# Reading a nanobody interface through its mutations

How can a binder grip a surface where charged side chains lie among aromatic and aliphatic ones? It must cover the oily groups without stranding charges away from water or a partner. This site on tRNA 5-hydroxyuridine methyltransferase from Eubacteriales poses that problem to a 118-residue nanobody.

Target sequence: MFYPFALEKYLEDLLPPRDELLLEMERTALEETIPVVTPAVGNFLQMLVRFCGARKILELGTAIGYSTIYLGRGAEENGGRVLTVDMNRGRLDRAREYVKRAGLAETVDFRPENALHFLRGNKERFDLIFIDAAKGEYPEYLELTVPFLNPGGLLVVDNVLFRGWVVPGAVYEPKYERMVSRMRKFLDELTALKGFGCSVLPLGDGIALAHKEREPITD

Starting nanobody: QGQLVESGGGLVQPGGSLRLSCADAGDTFRFYSMAWYRQAPGKERELVARISSTGLAVYADFVKGRFTISRDNAKSTLYLQMNSLKPEDTAMYYCARFDSYLNEIDYWGQGTRVTVSA

Backbone model:
Amino acid sequence: MFYPFALEKYLEDLLPPRDELLLEMERTALEETIPVVTPAVGNFLQMLVRFCGARKILELGTAIGYSTIYLGRGAEENGGRVLTVDMNRGRLDRAREYVKRAGLAETVDFRPENALHFLRGNKERFDLIFIDAAKGEYPEYLELTVPFLNPGGLLVVDNVLFRGWVVPGAVYEPKYERMVSRMRKFLDELTALKGFGCSVLPLGDGIALAHKEREPITD
Amino acid sequence: QGQLVESGGGLVQPGGSLRLSCADAGDTFRFYSMAWYRQAPGKERELVARISSTGLAVYADFVKGRFTISRDNAKSTLYLQMNSLKPEDTAMYYCARFDSYLNEIDYWGQGTRVTVSA
Repeated sequence: MFYPFALEKYLEDLLPPRDELLLEMERTALEETIPVVTPAVGNFLQMLVRFCGARKILELGTAIGYSTIYLGRGAEENGGRVLTVDMNRGRLDRAREYVKRAGLAETVDFRPENALHFLRGNKERFDLIFIDAAKGEYPEYLELTVPFLNPGGLLVVDNVLFRGWVVPGAVYEPKYERMVSRMRKFLDELTALKGFGCSVLPLGDGIALAHKEREPITD
Repeated sequence: QGQLVESGGGLVQPGGSLRLSCADAGDTFRFYSMAWYRQAPGKERELVARISSTGLAVYADFVKGRFTISRDNAKSTLYLQMNSLKPEDTAMYYCARFDSYLNEIDYWGQGTRVTVSA
């Protein structure tokens, strides 16, 4: 358990109120069992885009576009753009409609493509990359995104604590073993990256931040 | 294991009330969305209500404000307050836990029986 429940509730009550569009998307995601980030994570993403001055943003994992709207609102403030990648065309069609209703149609581009396939063919660089796709593929996402992050850019990875099961000695059902093992590998590799400053925060189910330094650290 | 144990069912007259409970033994309850489903004899299992990890709730149209889903994450317990019960609400009520990382309901309870009859 990351927080006492009273503290968790208190922190949630401090968040800015969501507008009617975001509330509708939350209800739709719940009704249809579509995973979306928490409002706390969404708000944090928007703030990170602002703080970094990010103009070119990549999102791996769109679903119905909930985090996409938070990223897009931040990007619009910077005169920037979000490219969001997901293989589920039906969900992307709905994300397009939500993004249009948010006034972000000119800010967000959609790519209906498998995330690893997209990354292997990608030639564009980004100021901020948000990873929220298949949990078992995080080590590959890390390897493939690092070369495309601009100096001073930020890598943001969601769900990295995996219900706390990444802690050595944690007890979980065998069916999660592959994902837990892959997440531990990802965290080891992330925190060993040269030329990055890293932090892992217990927000939501864990957020990893890796900042690419403007002057490489030798050795 | 995931073990979901429902309780609170019973026989009640039309217009009566029942409160269903569902206990989850794990310490990760807070990360899951939870749901109540019901199944009347000879019918398919249908959603009654769903609640997110943060307390957002959605309801099937037939509920019409009569039922309230809630959760107590400190006690790892899901609730369904059922008011203004009708004979049509007679069914076996099941607790379900949805795992967003596997994109599936990973556990069902054994069910608790609700009978609404004059």

All structures here are computed, so every effect on binding is a prediction, not a measurement. Numbering is sequential along each chain and follows no antibody scheme. Each mutant is compared with its parent, the best design so far. Mutations are always in the binder.

## S100R + L102F

Is the predicted effect of S100R + L102F on affinity enhancing, neutral, or detrimental?

Result: Neutral in the model, so the parent stays. In CDR3, R100 gains a salt bridge to target D205 but sits near the like-charged target R163, and these effects may cancel. Binder F102 covers target K175, Y176 and M179, as leucine does.

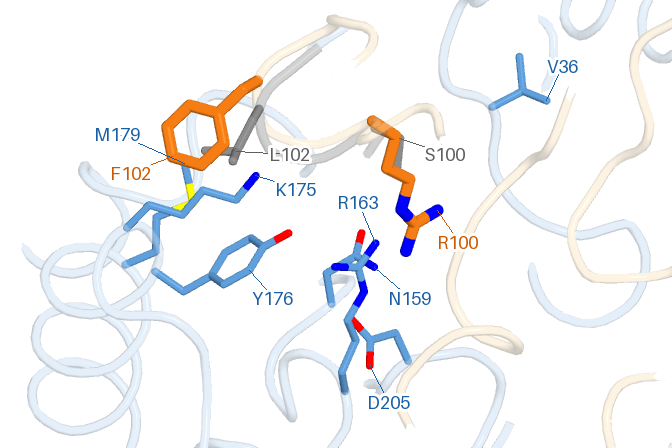
S100R + L102F near target R163, Y176 and D205, with old side chains gray, new ones orange and target residues blue. The close-ups each come from a single predicted structure, whose polar contacts are dashed; only those that persist from model to model count as bonds in the text.

## R30Y + Y101F + L102D

What happens to affinity when R30Y + Y101F + L102D is introduced?

Result: Predicted affinity falls sharply, and no reliable complex emerges. Y101F removes the hydroxyl from a residue that hydrogen-bonds to target N159 and D205, while L102D puts charge into a packing position. Either could contribute, as could replacing the binder's peripheral R30.

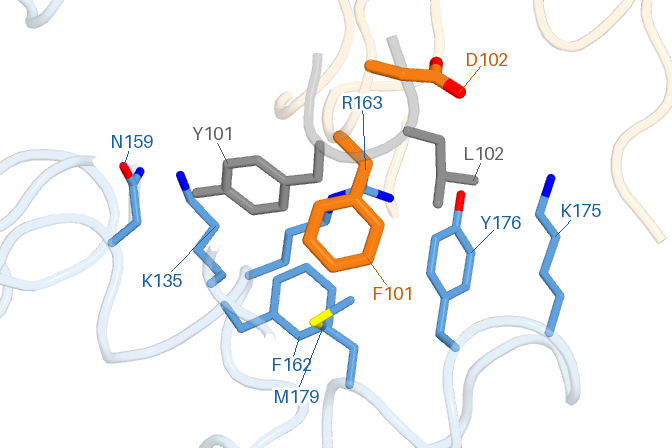
Y101F and L102D beside target N159, F162, R163 and Y176.

## T28Y + S52W

Does T28Y + S52W make this binder stickier?

Result: No, it is predicted to be far less sticky. In the parent, T28 rests against target W165 and S52 against target L30. Large rings may not fit there, though the mutant's placement is too uncertain to tell.

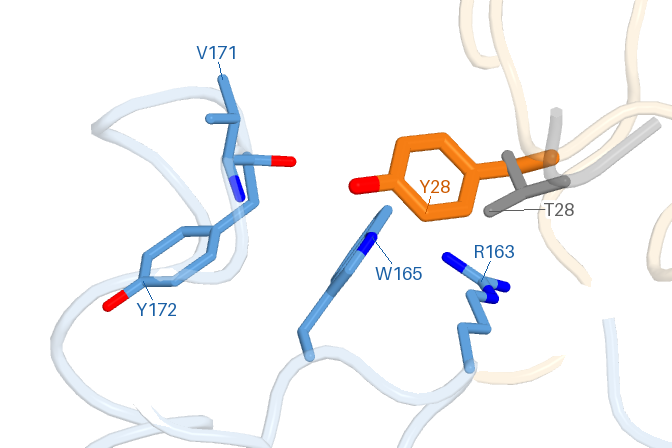
T28Y laid onto the parent's pose, near target R163, W165 and Y172.

## R30M + F98L

If you try R30M + F98L, what outcome for binding would you anticipate?

Result: A predicted decline. Binder position 30 still only grazes target M1, and position 98 still meets target T33, so the contacts do not explain the loss.

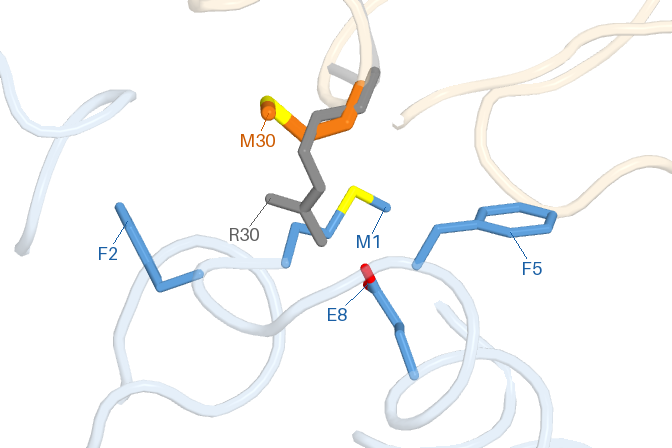
R30M near target M1, F2, F5 and E8.

## F98I

What is the impact of F98I on binding strength?

Result: Computed binding strength decreases greatly, leaving no dependable pose. The parent's F98 lies against target T33, and a smaller, branched side chain may support CDR3 poorly in this sequence.

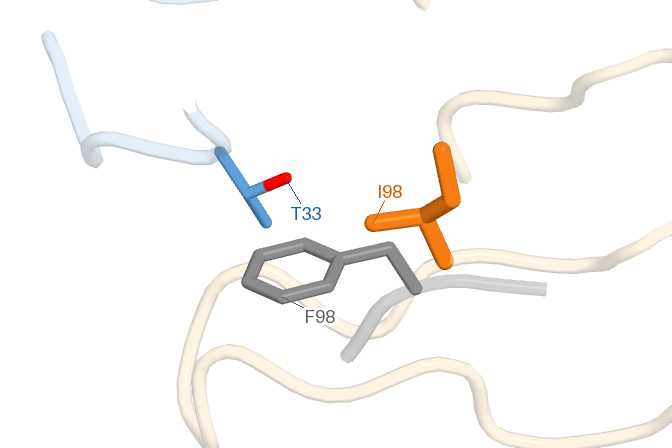
F98I beside target T33.

## L56Y + L102Y

In what direction, if any, would L56Y + L102Y move binding?

Result: Far downward in the prediction, with no settled pose. The parent's L56 lies along target E26, R27 and L30, and its L102 along target K175, Y176 and M179. Tyrosine may be too bulky at either site.

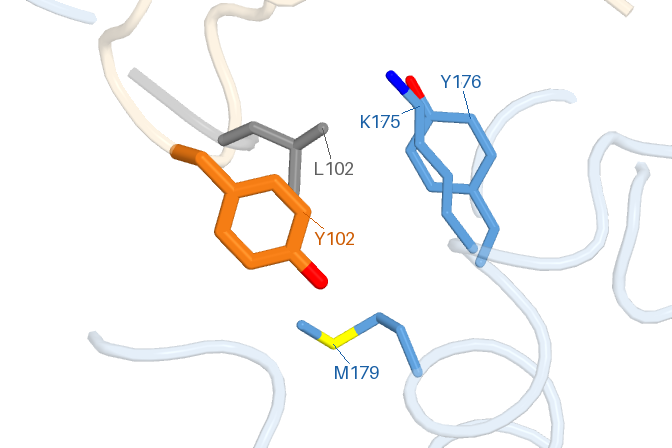
L102Y beside target K175, Y176 and M179.

## L102D

How would you classify the effect of L102D on affinity: enhancing, neutral, or detrimental?

Result: Strongly detrimental in the model, which cannot place the binder reliably. Aspartate probably sacrifices leucine's nonpolar contact with target Y176 and M179 and is costly to bury, even near the target's positive K175.

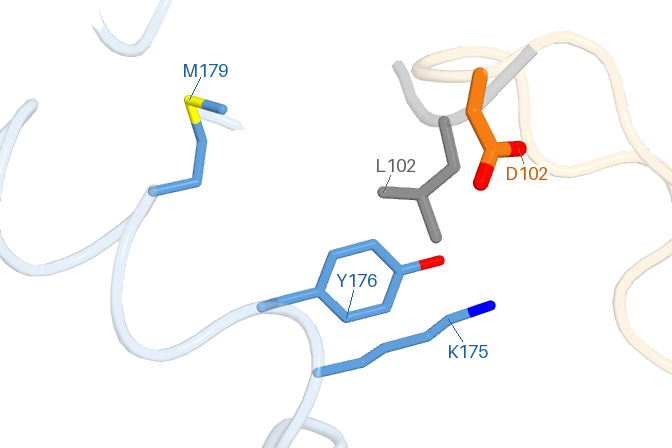
L102D beside target K175, Y176 and M179.

## R50Y + S100W + D106Y

What happens to affinity with R50Y + S100W + D106Y?

Result: Predicted affinity falls steeply, and the pose becomes uncertain. In the parent, R50 hydrogen-bonds to the backbone of target L30, and D106 to target Y176. Losing those bonds or crowding binder position 100 could be responsible.

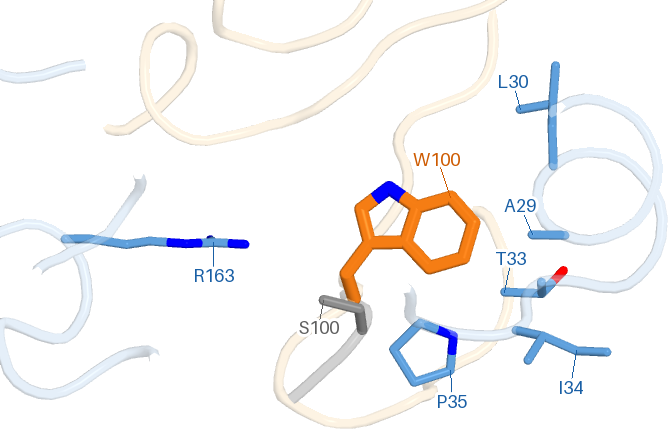
S100W near target T33, P35 and R163.

## Y32F

Does Y32F make the binder stickier to the target?

Result: Yes, it is predicted to be stickier, and this mutant becomes the parent. The CDR1 ring still leans on target R163 but loses its hydrogen bond there. Perhaps that bond does not repay the cost of stripping water from the hydroxyl.

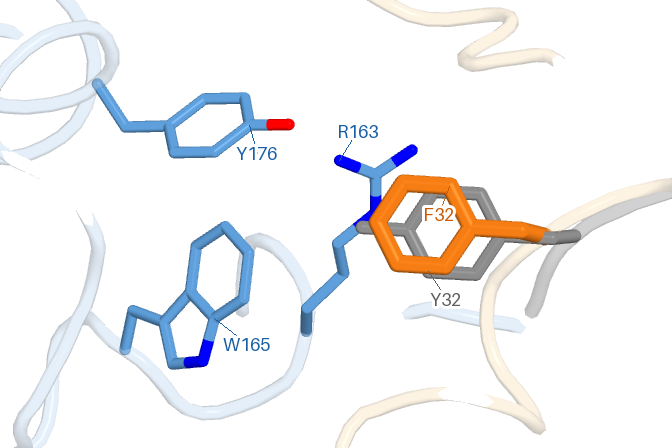
Y32F near target R163, W165 and Y176.

## F31W + T54D

What outcome for binding would you anticipate from F31W + T54D?

Result: A predicted improvement, and both mutations carry forward. Binder W31 keeps target M1 and R163 and trades target W165 for F2 and D205. Binder D54 lies near the like-charged target E12, so the broader ring seems the likelier benefit, though neither mutation is tested alone.

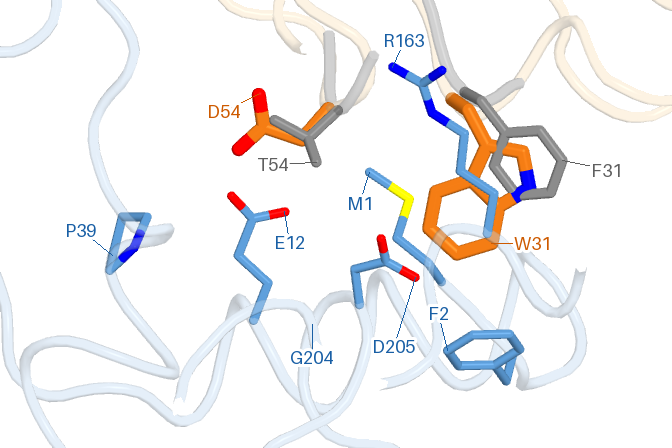
F31W + T54D near target M1, F2, E12, R163 and D205.

## I51K + D54H + A57Y

What impact does I51K + D54H + A57Y have on binding strength?

Result: Modelled binding strength decreases. Binder H54 reaches target M1 and T38, while binder K51 and Y57 add little contact. The binder's L56 loses target R27 and L30, suggesting that CDR2 shifts against that helix.

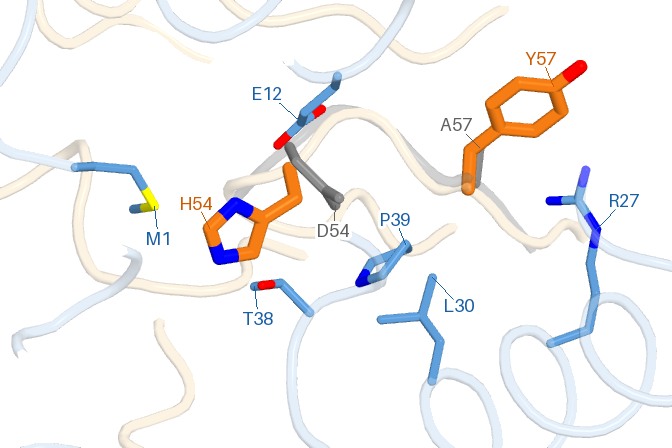
D54H and A57Y near target M1, R27, L30 and T38.

## W31D

Which way, if at all, would W31D move binding?

Result: Sharply downward, by prediction, with no trustworthy pose. Aspartate presumably cannot replace the ring's broad contact with target M1, F2 and R163, and it may repel target D205.

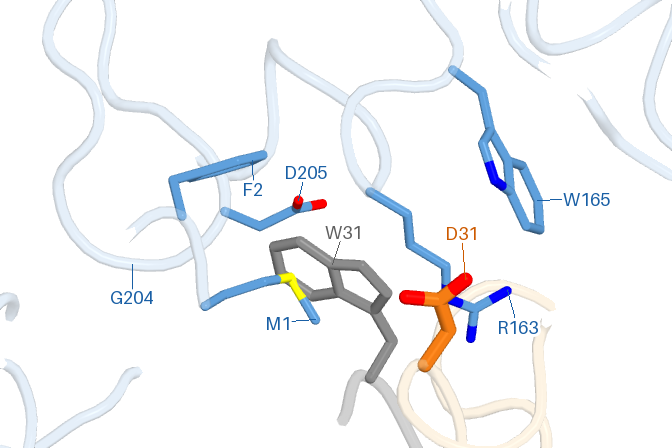
W31D among target M1, F2, R163 and D205.

## W31F + F98Y + Y101I

Is W31F + F98Y + Y101I enhancing, neutral, or detrimental to affinity?

Result: Highly detrimental, as computed. Binder Y98 gains a hydrogen bond to the backbone of target T33, but binder I101 lacks tyrosine's bonds to target N159 and D205. In CDR1, F31 covers less than tryptophan and R30 releases the target's N-terminus. Together these losses probably outweigh the gain.

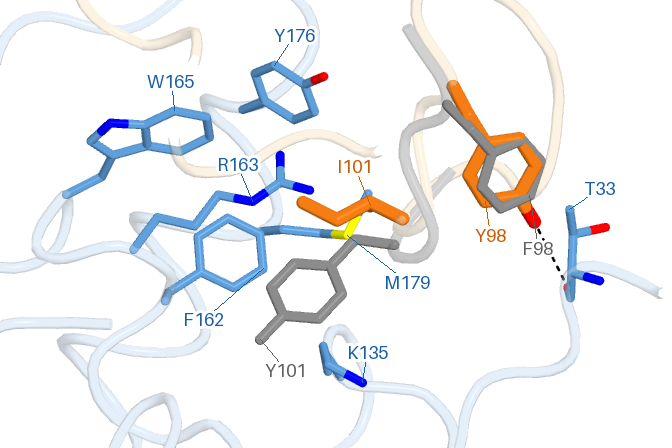
Y101I and F98Y near target T33, F162, R163 and M179.

## R30V + L56W + L102F

What happens to affinity when R30V + L56W + L102F enters the binder?

Result: Predicted affinity falls a long way. Binder V30 loses arginine's hydrogen bonds to the backbone of target M1 and Y3, and binder W56 leaves target E26, R27 and L30 for E12 and R18. Binder F102 keeps leucine's partners, making it a less likely cause.

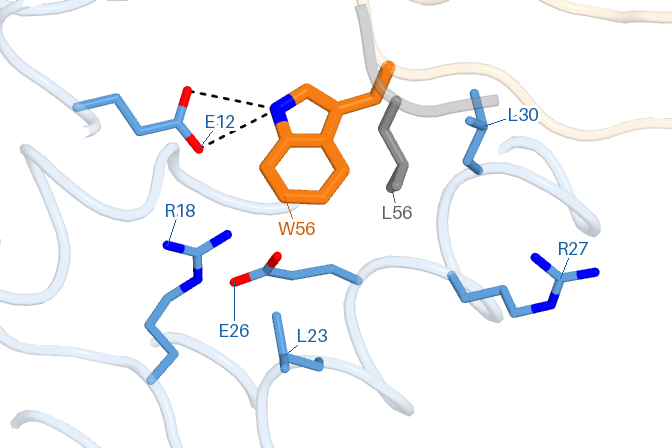
L56W with target E12, R18, E26, R27 and L30.

## F32D + Y101P

Does F32D + Y101P make this binder stickier?

Result: No, much less sticky in the model. Binder D32 forms a salt bridge with target R163, but binder D99 loses its own. Proline gives up tyrosine's hydrogen bonds to target N159 and D205 and may distort CDR3.

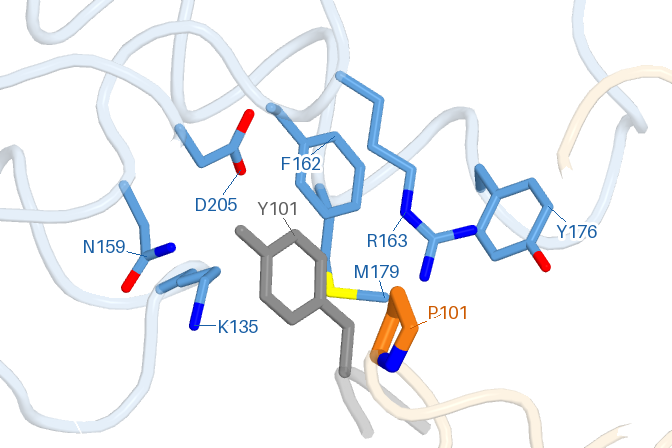
Y101P near target N159, F162, R163 and D205.

## R30V + W31Y + Y101P

If you try R30V + W31Y + Y101P, what would you expect for binding?

Result: A large predicted decline, without a credible pose. The parent uses these positions to hold the target's N-terminus and the area around target R163, so several anchors may weaken together.

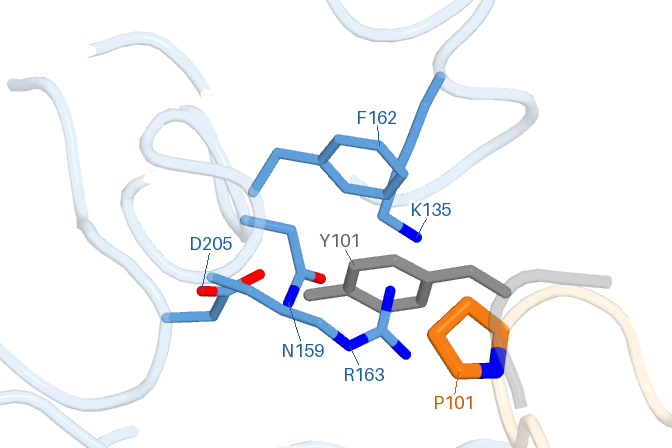
Y101P with target K135, N159, F162, R163 and D205.

## D54N + F98I + N103E

What is the impact of D54N + F98I + N103E on binding strength?

Result: Predicted binding strength increases, and all three mutations are kept. Binder N54 replaces a like-charge pairing with a hydrogen bond to target E12. Binder E103, unlike the barely engaged asparagine, meets target P35 and forms a salt bridge with target R91. Binder I98 still touches target T33. Since F98I alone fares badly in an earlier parent, the other changes may offset or accommodate it.

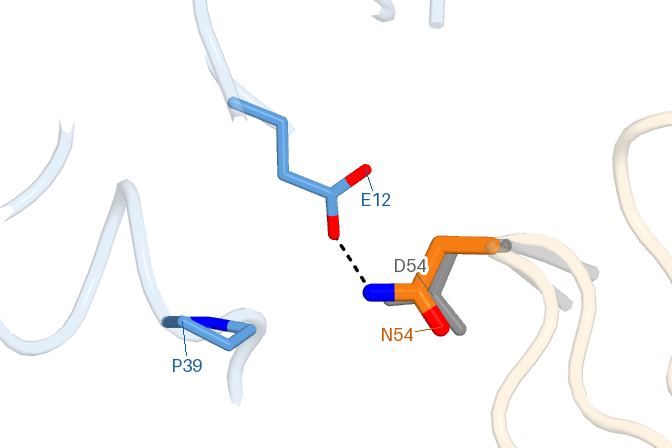
D54N beside target E12 and P39.

## What this target wants

The best design carries F31W + Y32F + T54N + F98I + N103E and is predicted to bind far better than the start.

Final sequence: QGQLVESGGGLVQPGGSLRLSCADAGDTFRWFSMAWYRQAPGKERELVARISSNGLAVYADFVKGRFTISRDNAKSTLYLQMNSLKPEDTAMYYCARIDSYLEEIDYWGQGTRVTVSA

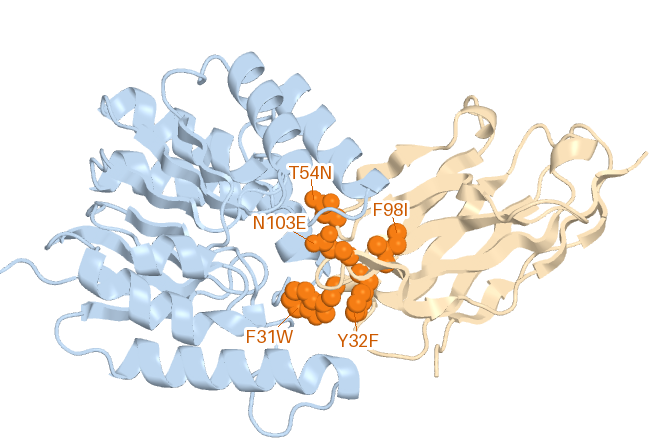
The final complex, with the target pale blue, the binder pale orange and side chains that differ from the start as orange spheres.

The predictions favor aromatic rings around target R163, supplied by binder W31, F32 and Y101, with binder D99 pairing its charge. They also favor a nonpolar side chain at binder position 102, against target K175 and Y176. Toward the edges, the preferred design matches polar partners: binder R30 with the target's N-terminal backbone, N54 with target E12, and E103 with target R91. It keeps binder R50 and L56 along the helix bearing target L30. Support for these edge positions, and for binder Y101, comes only from combined mutations.

The predictions disfavor aspartate at binder positions 31 and 102, and combinations that replace binder Y101 or add large rings to CDR2. Binder position 98 appears to depend on context. Weigh any new hydrogen bond or salt bridge against the packing and pairings it displaces.